# Interface edits in a minibinder against an Xcc1710-like domain

## The starting design and its footprint

The starting design was an 87-residue helical minibinder, modelled against an Xcc1710-like domain-containing protein from Pseudomonadota. All structures and outcomes here are computed predictions, with no affinity measurements behind them.

Target sequence: MELTEHTAGNHYLIGRIEDRGICIGDRWYRRSLVVGARYLDPEWPVSALEQLDENAAEPLIALQPELVIIGIGQRQQILPHALQLQFIRHGIGIECMTLHAASRTFNVLMSENRRALAALIFSAGNQAD

Starting binder sequence: NILEILKQIVLKMAEEIDKKIEKDEPVEYEGIENIIKSSKEYFENEGDKEGAELFAYMQELLELLMKMKNKLVKLSIVRTMMRALQQ

This is the structural model for those sequences.
Amino acid sequence: MELTEHTAGNHYLIGRIEDRGICIGDRWYRRSLVVGARYLDPEWPVSALEQLDENAAEPLIALQPELVIIGIGQRQQILPHALQLQFIRHGIGIECMTLHAASRTFNVLMSENRRALAALIFSAGNQAD
Amino acid sequence: NILEILKQIVLKMAEEIDKKIEKDEPVEYEGIENIIKSSKEYFENEGDKEGAELFAYMQELLELLMKMKNKLVKLSIVRTMMRALQQ
Repeated sequence: MELTEHTAGNHYLIGRIEDRGICIGDRWYRRSLVVGARYLDPEWPVSALEQLDENAAEPLIALQPELVIIGIGQRQQILPHALQLQFIRHGIGIECMTLHAASRTFNVLMSENRRALAALIFSAGNQAD
Repeated sequence: NILEILKQIVLKMAEEIDKKIEKDEPVEYEGIENIIKSSKEYFENEGDKEGAELFAYMQELLELLMKMKNKLVKLSIVRTMMRALQQ
């Protein structure tokens, strides 16, 4: 039995977004996560933008995407310059936008067969309840 | 004030670079490179830490942009520059 057939030929798409979670591939996720075409880490330990430090960024950089889309909250936030340079120095574009905008942008990039990651941040307090 | 004037000048130049990258047209970096270098030196000499740090950041972003071949990455860098200049 080939387990890879369940993921082969398809890429992850971000579906419905609610205050407490996001639907990816028929499953709901309520904690911060990283999703790519054929990659999903549902235990990404970043619950606020301030926690997106060098250690949290390292796994994303190791995947060598073309672009990382940070999705957080309902309003635009600004990434620290040092963090932006960390990605760009490795040849990786980086953007920060709302959760809704990040999800739509990721899905468009998947339809264009581009190597992008969406790193979606949920606040720790909101995720528990 | 001088910081805001220089930010607007570099912002306009970055906007034109964005358009050319989108259209796959050749980009000449000499003008924006010279202004960023001069602005950085100006604020360093004035002891204006905010201006000096901004234009040092612009300088590194531009150097990285000039090395990139991937269009998505180039656009991400230019737009990162534009956002920082709008702060």

The binder faced the target with helices 3 and 4. On helix 3, Tyr57 lay against target His81 and Leu85 and hydrogen-bonded to target Gln84. Binder Glu60 and Leu61 also met target Leu85, with Glu60 forming a salt bridge to target Arg89, while binder Leu64 covered target Ile88 and Arg89. In the following binder loop, Met68 touched target Gly91 and Asn70 hydrogen-bonded to target Glu66.

Along binder helix 4, Leu72 rested on target Glu66 and Arg114, Val73 on target Gly91, and Ile77 on target Ile88. Binder Ser76 and Arg83 engaged the target strand spanning Gly93 to Glu95, and the binder's terminal Gln87 reached target Ile78.

## The contact faces of helices 3 and 4

The first candidate changed leucine 72 to arginine and isoleucine 77 to threonine, and the modelled interface deteriorated sharply. No reliable binding mode emerged, so new contacts could not be assigned. Placing a positive charge near target Arg114 or reducing hydrophobic cover on target Ile88 could each have contributed.

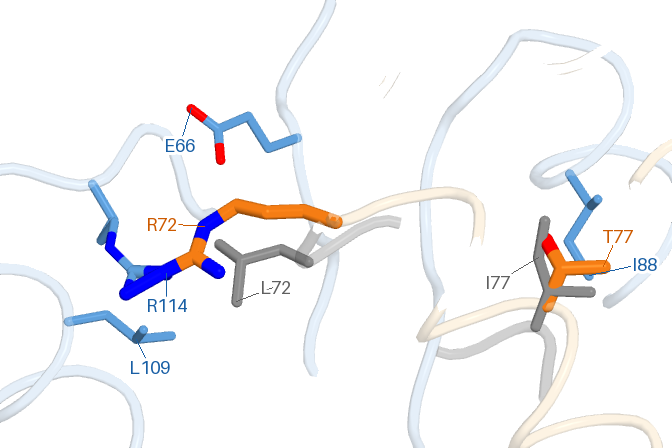
Binder leucine 72 to arginine and isoleucine 77 to threonine, with old side chains gray, new ones orange, and target Glu66, Ile88, Leu109 and Arg114 blue. Only one of the repeated predictions is pictured each time, with dashes for its possible hydrogen bonds; the description keeps to bonds found in a majority of the models.

Changing leucine 72 to aspartate and serine 76 to arginine was predicted to be severely damaging. The binder's placement became uncertain. Aspartate may have repelled target Glu66, while arginine was possibly too long for the site where serine had hydrogen-bonded to the target strand.

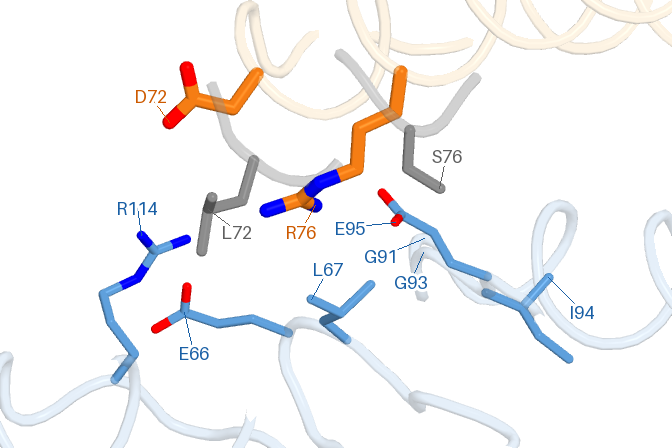
Binder leucine 72 to aspartate and serine 76 to arginine, near target Glu66, Gly93, Ile94, Glu95 and Arg114.

Editing tyrosine 57 to threonine and valine 73 to histidine made the design far less likely to bind, by the model, which found no convincing complex. Threonine removed the ring that had covered target His81 and Leu85, and histidine brought polar bulk to the position facing target Gly91. Their effects could not be separated.

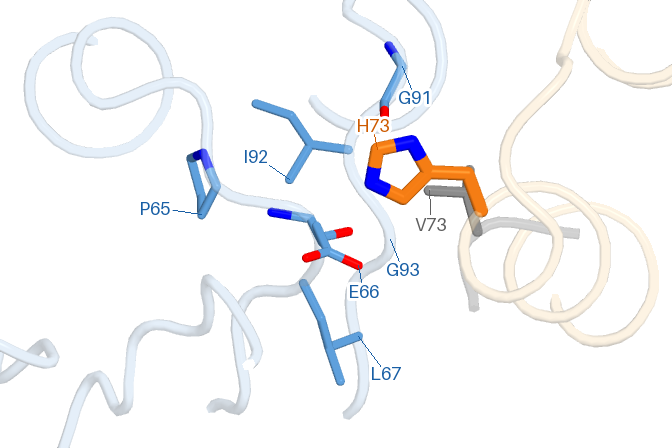
Binder valine 73 to histidine, near target Glu66, Gly91, Ile92 and Gly93.

A single edit, tyrosine 57 to glutamine, was predicted to be highly damaging. Glutamine still touched target His81 but lost the packing against target Leu85 and the hydrogen bond to target Gln84. Binder Thr80 and Arg83 gained contacts, whereas Ser76 lost its bond to target Glu95 and Gln87 left target Ile78. A flexible amide apparently replaced the aromatic surface poorly.

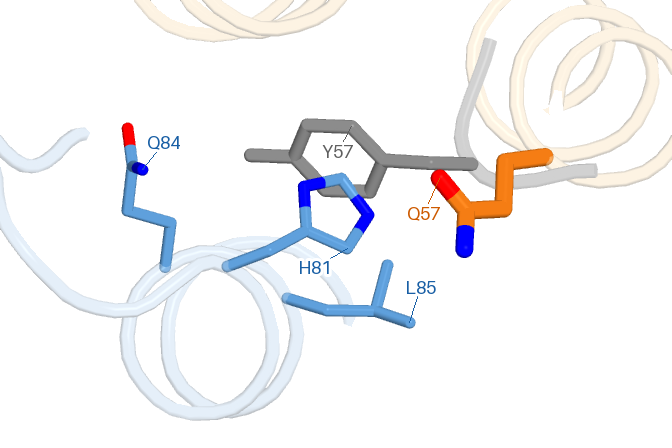
Binder tyrosine 57 to glutamine, with target His81, Gln84 and Leu85.

With leucine 64 to valine and threonine 80 to arginine, the modelled interface deteriorated greatly, leaving no dependable arrangement. The shorter valine may have fallen short of target Ile88 and Arg89. Alternatively, arginine may have crowded target Gln84, Ile88 and Ile94, which threonine had only grazed.

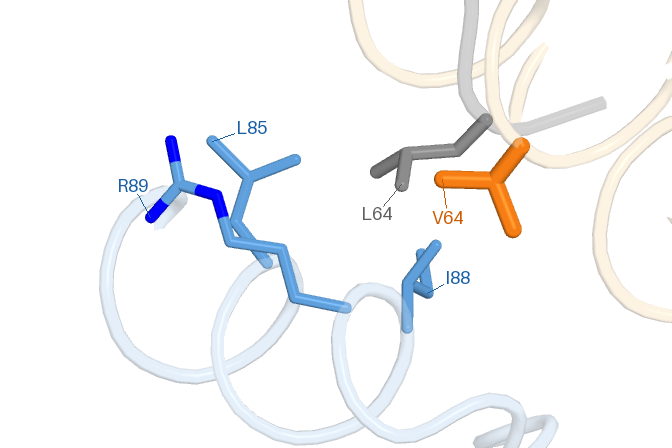
Binder leucine 64 to valine, with target Leu85, Ile88 and Arg89.

Changing alanine 84 to leucine, near the end of helix 4, left the candidate much less likely to bind, by the model. Alanine had merely brushed target His81, yet the variant could not be placed reliably. This suggested little room for a larger side chain.

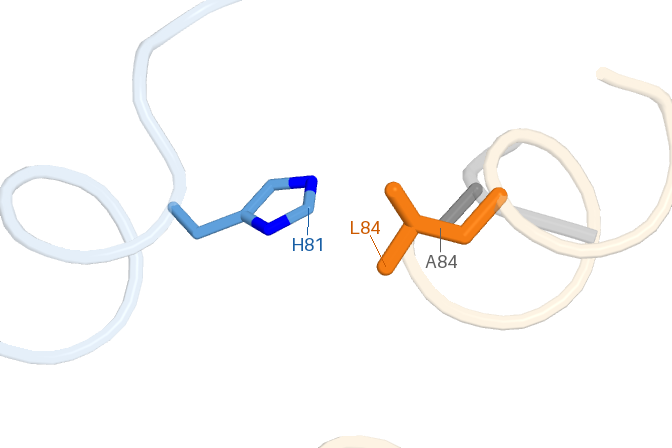
Binder alanine 84 to leucine, beside target His81.

The edit of threonine 80 to tyrosine, also on helix 4, was predicted to be strongly damaging. Where threonine had made only glancing contact, the ring lay against target Leu79, Gln84 and Ile94, and binder Val73 additionally reached target Ile92. However, binder Ser76 lost its hydrogen bond to target Glu95. The added packing may have come at the cost of the helix's fit along the strand.

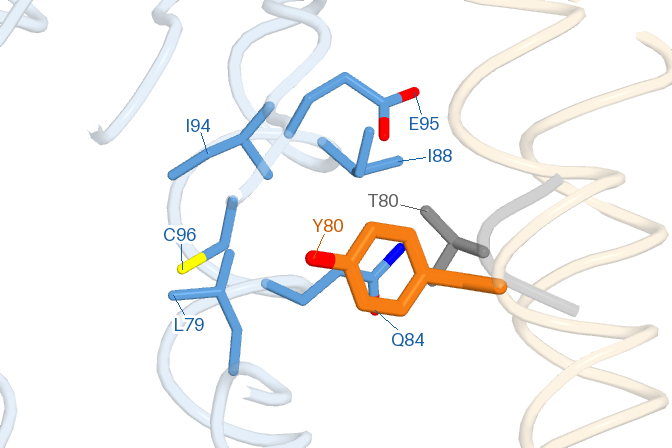
Binder threonine 80 to tyrosine, with target Leu79, Gln84, Ile88, Ile94 and Glu95.

After a change of leucine 72 to glycine, the modelled interface deteriorated severely and no trustworthy pose remained. Glycine has no side chain to rest on target Glu66 and Arg114, and its flexibility may also have loosened the start of helix 4.

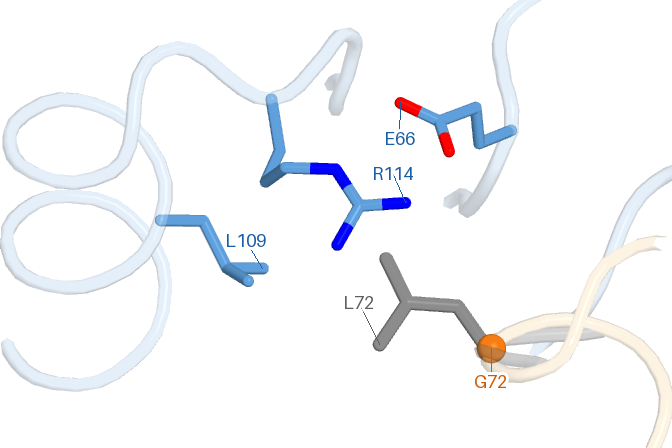
Binder leucine 72 to glycine, overlaid on the earlier design's pose, with target Glu66, Leu109 and Arg114.

A candidate combining leucine 72 to arginine with alanine 84 to leucine was far less likely to bind, by the model. Its contacts around target Arg114 and His81 were unresolved, as was the overall pose. Because the edit at position 84 had done comparable harm alone, this revealed little about the arginine.

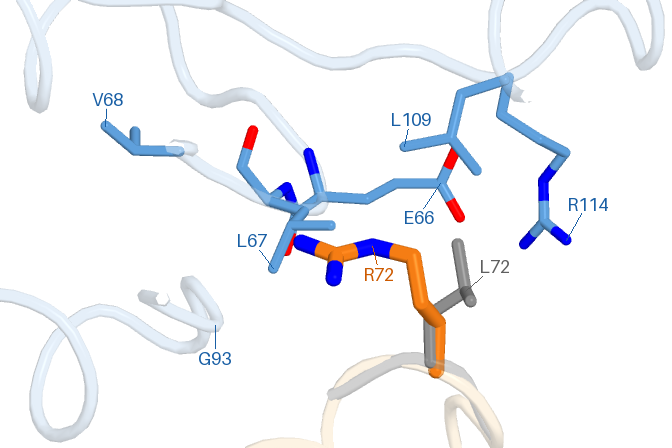
Binder leucine 72 to arginine, overlaid on the earlier design's pose, with target Glu66, Leu67, Leu109 and Arg114.

Together, leucine 61 to arginine and glutamine 87 to phenylalanine were predicted to be very damaging, and no well-defined complex formed. A charge facing hydrophobic target Leu85 was a plausible cause, although the altered terminus near target Ile78 could not be excluded.

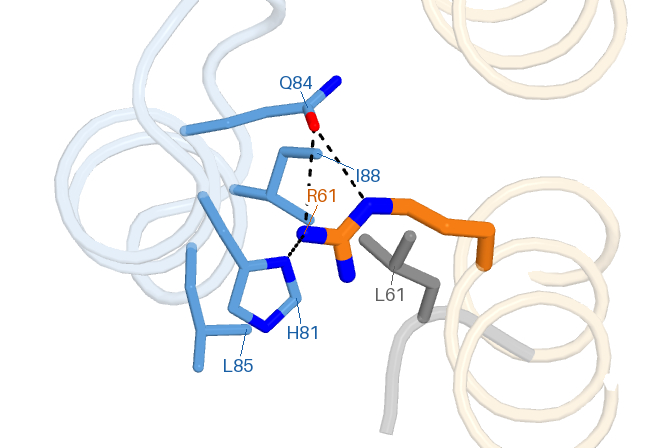
Binder leucine 61 to arginine, with target His81, Gln84, Leu85 and Ile88.

Changing serine 76 to phenylalanine caused the modelled interface to deteriorate drastically. Serine had sat against target Gly93 and hydrogen-bonded to target Glu95 and the backbone of target Ile94. A phenyl side chain cannot make those bonds and probably did not fit, consistent with the lack of a credible pose. The starting design remained the best design so far.

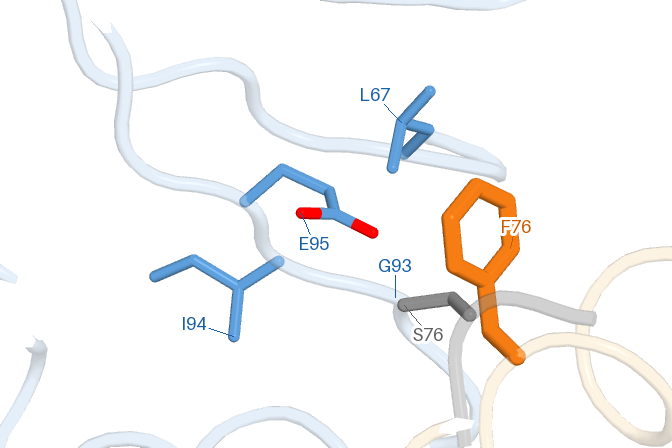
Binder serine 76 to phenylalanine, with target Leu67, Gly93, Ile94 and Glu95.

With isoleucine 17 to valine and tyrosine 57 to phenylalanine, the modelled interface improved. Position 17, on helix 1, had no persistent target contact before or after. Phenylalanine kept the ring against target His81 and Leu85 but gave up the bond to target Gln84. Taken with the glutamine variant, this suggested that the ring mattered more than the hydroxyl, although the gain could not be assigned to either edit. Both were carried forward.

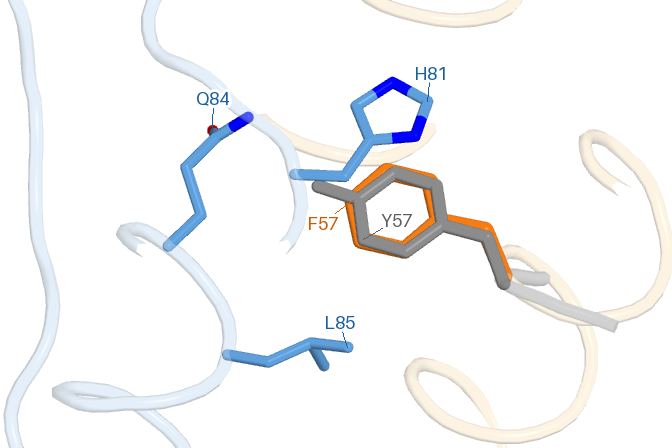
Binder tyrosine 57 to phenylalanine, with target His81, Gln84 and Leu85.

## The connecting loop, neighbouring helices and periphery

On that background, methionine 68 to lysine with valine 73 to isoleucine was predicted to be severely damaging. Lysine only skimmed target Ile88, Arg89 and Gly91, whereas methionine had rested on that glycine. Isoleucine retained contact with target Gly91, but binder Ser76 lost its bond to target Glu95. Looser loop packing or added bulk may have shifted helix 4.

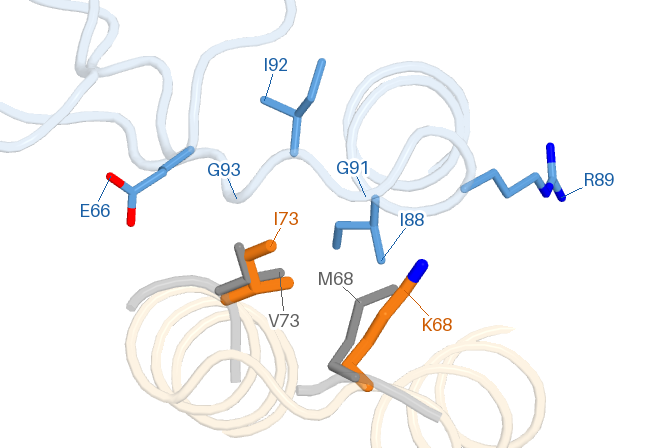
Binder methionine 68 to lysine and valine 73 to isoleucine, near target Ile88, Arg89 and Gly91.

Editing leucine 75 to glutamate on helix 4 was predicted to be advantageous. Neither side chain touched the target consistently, but binder Arg79 gained a salt bridge to target Glu95. Lying a helical turn away, the glutamate may have helped orient that arginine. It joined Val17 and Phe57 in the best design so far.

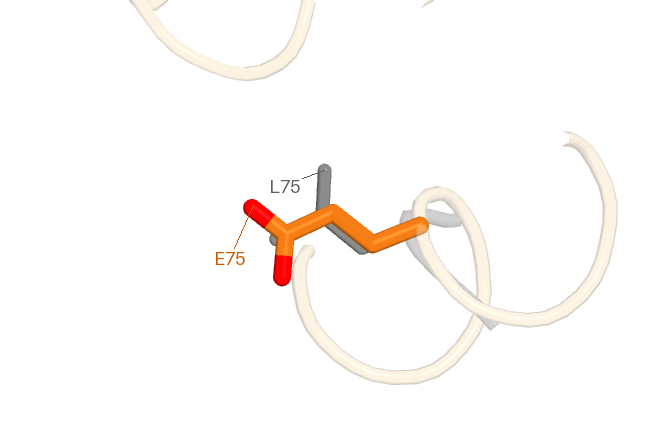
Binder leucine 75 to glutamate, with no target residue close enough to draw.

The change of glutamate 63 to methionine on helix 3 was predicted to be tolerated, without clear benefit. Neither residue engaged the target steadily, although binder Leu72 gained contact with target Leu67. The edit was not kept.

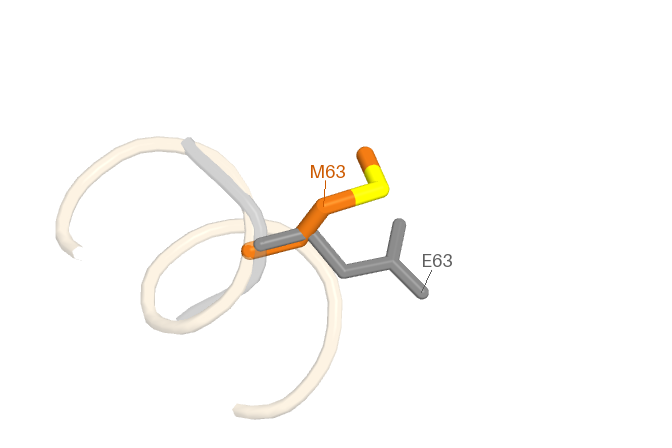
Binder glutamate 63 to methionine, with no target residue within drawing range.

Pairing glutamate 60 to tyrosine with valine 73 to leucine gave a candidate far less likely to bind, by the model, than the best design so far. Its pose was indeterminate. Tyrosine could not preserve the salt bridge to target Arg89, and leucine may have crowded target Gly91.

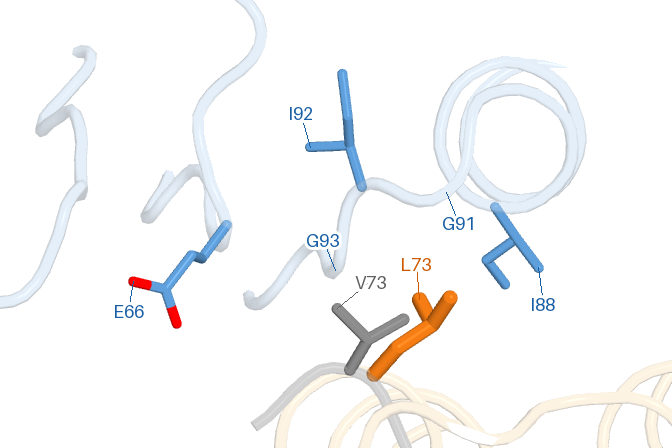
Binder valine 73 to leucine, near target Glu66, Ile88, Gly91 and Gly93.

The modelled interface was essentially unchanged by methionine 13 to glutamine with lysine 74 to arginine. These positions, on helices 1 and 4, made no lasting target contact in either form. Neither edit was retained.

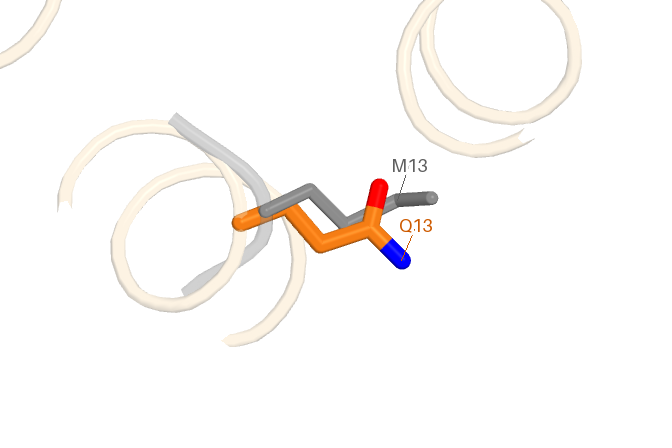
Binder methionine 13 to glutamine, with no target residue near enough to show.

Changing valine 27 to isoleucine was predicted to be tolerated but neutral. This conservative edit lay in a binder loop that had no stable contact with the target, and it was not carried forward.

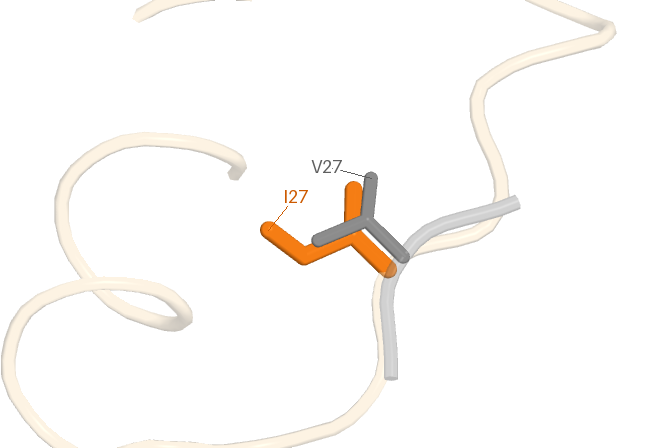
Binder valine 27 to isoleucine, with no target residue in range.

With phenylalanine 57 to tyrosine and leucine 61 to valine, the candidate was about as likely to bind, by the model, as the best design so far. Tyrosine restored the bond to target Gln84, while valine scarcely reached target Leu85. Binder Val73 exchanged target Gly91 for Glu66, and binder Ser76 lost its contact with target Gly93 and its bond to the target Ile94 backbone. These contacts did not readily explain the unchanged outcome, and neither edit was kept.

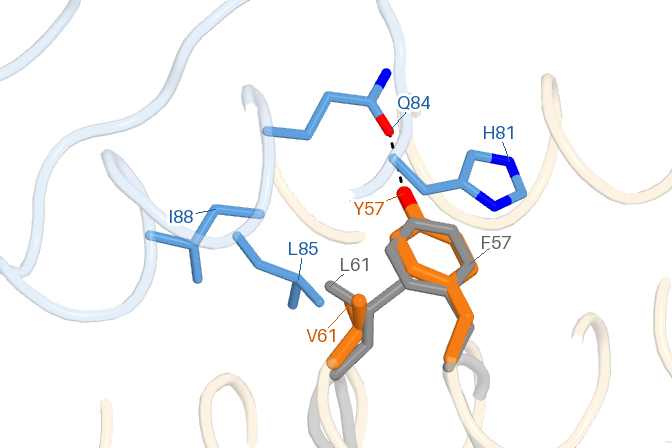
Binder phenylalanine 57 to tyrosine and leucine 61 to valine, with target His81, Gln84, Leu85 and Ile88.

## The whole interface

The best design overall carried isoleucine 17 to valine, tyrosine 57 to phenylalanine and leucine 75 to glutamate. Its interface was confidently modelled and improved on the starting design's.

Final binder sequence: NILEILKQIVLKMAEEVDKKIEKDEPVEYEGIENIIKSSKEYFENEGDKEGAELFAFMQELLELLMKMKNKLVKESIVRTMMRALQQ

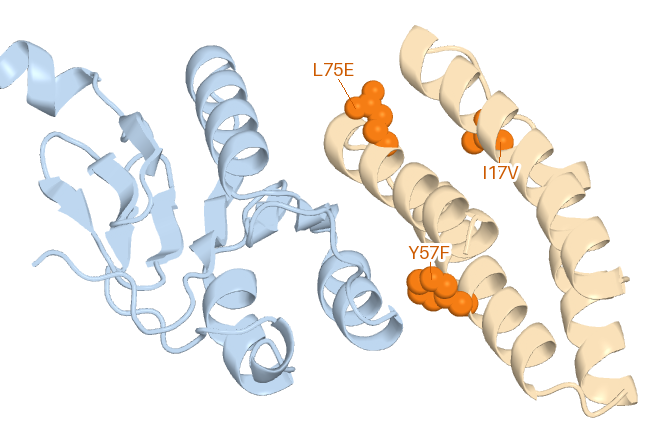
The final complex, with the target pale blue, the binder pale orange and side chains differing from the start as orange spheres.

Against the target helix bearing His81, Leu85 and Ile88, the predictions favored an aromatic ring at binder position 57, supported by aliphatic residues at 61, 64 and 77, with Glu60 opposite target Arg89. Near the target loops, they favored retaining binder Met68, Leu72 and a compact Val73, although evidence for many of these supporting residues came only from paired edits.

Along the target strand, they favored a small hydrogen-bonding Ser76 on the binder, with Arg79 and Arg83 pairing with target Glu95, apparently helped indirectly by binder Glu75. They disfavored bulky side chains at binder positions 76, 80 and 84, loss of the ring at 57, and removal of the side chain at 72.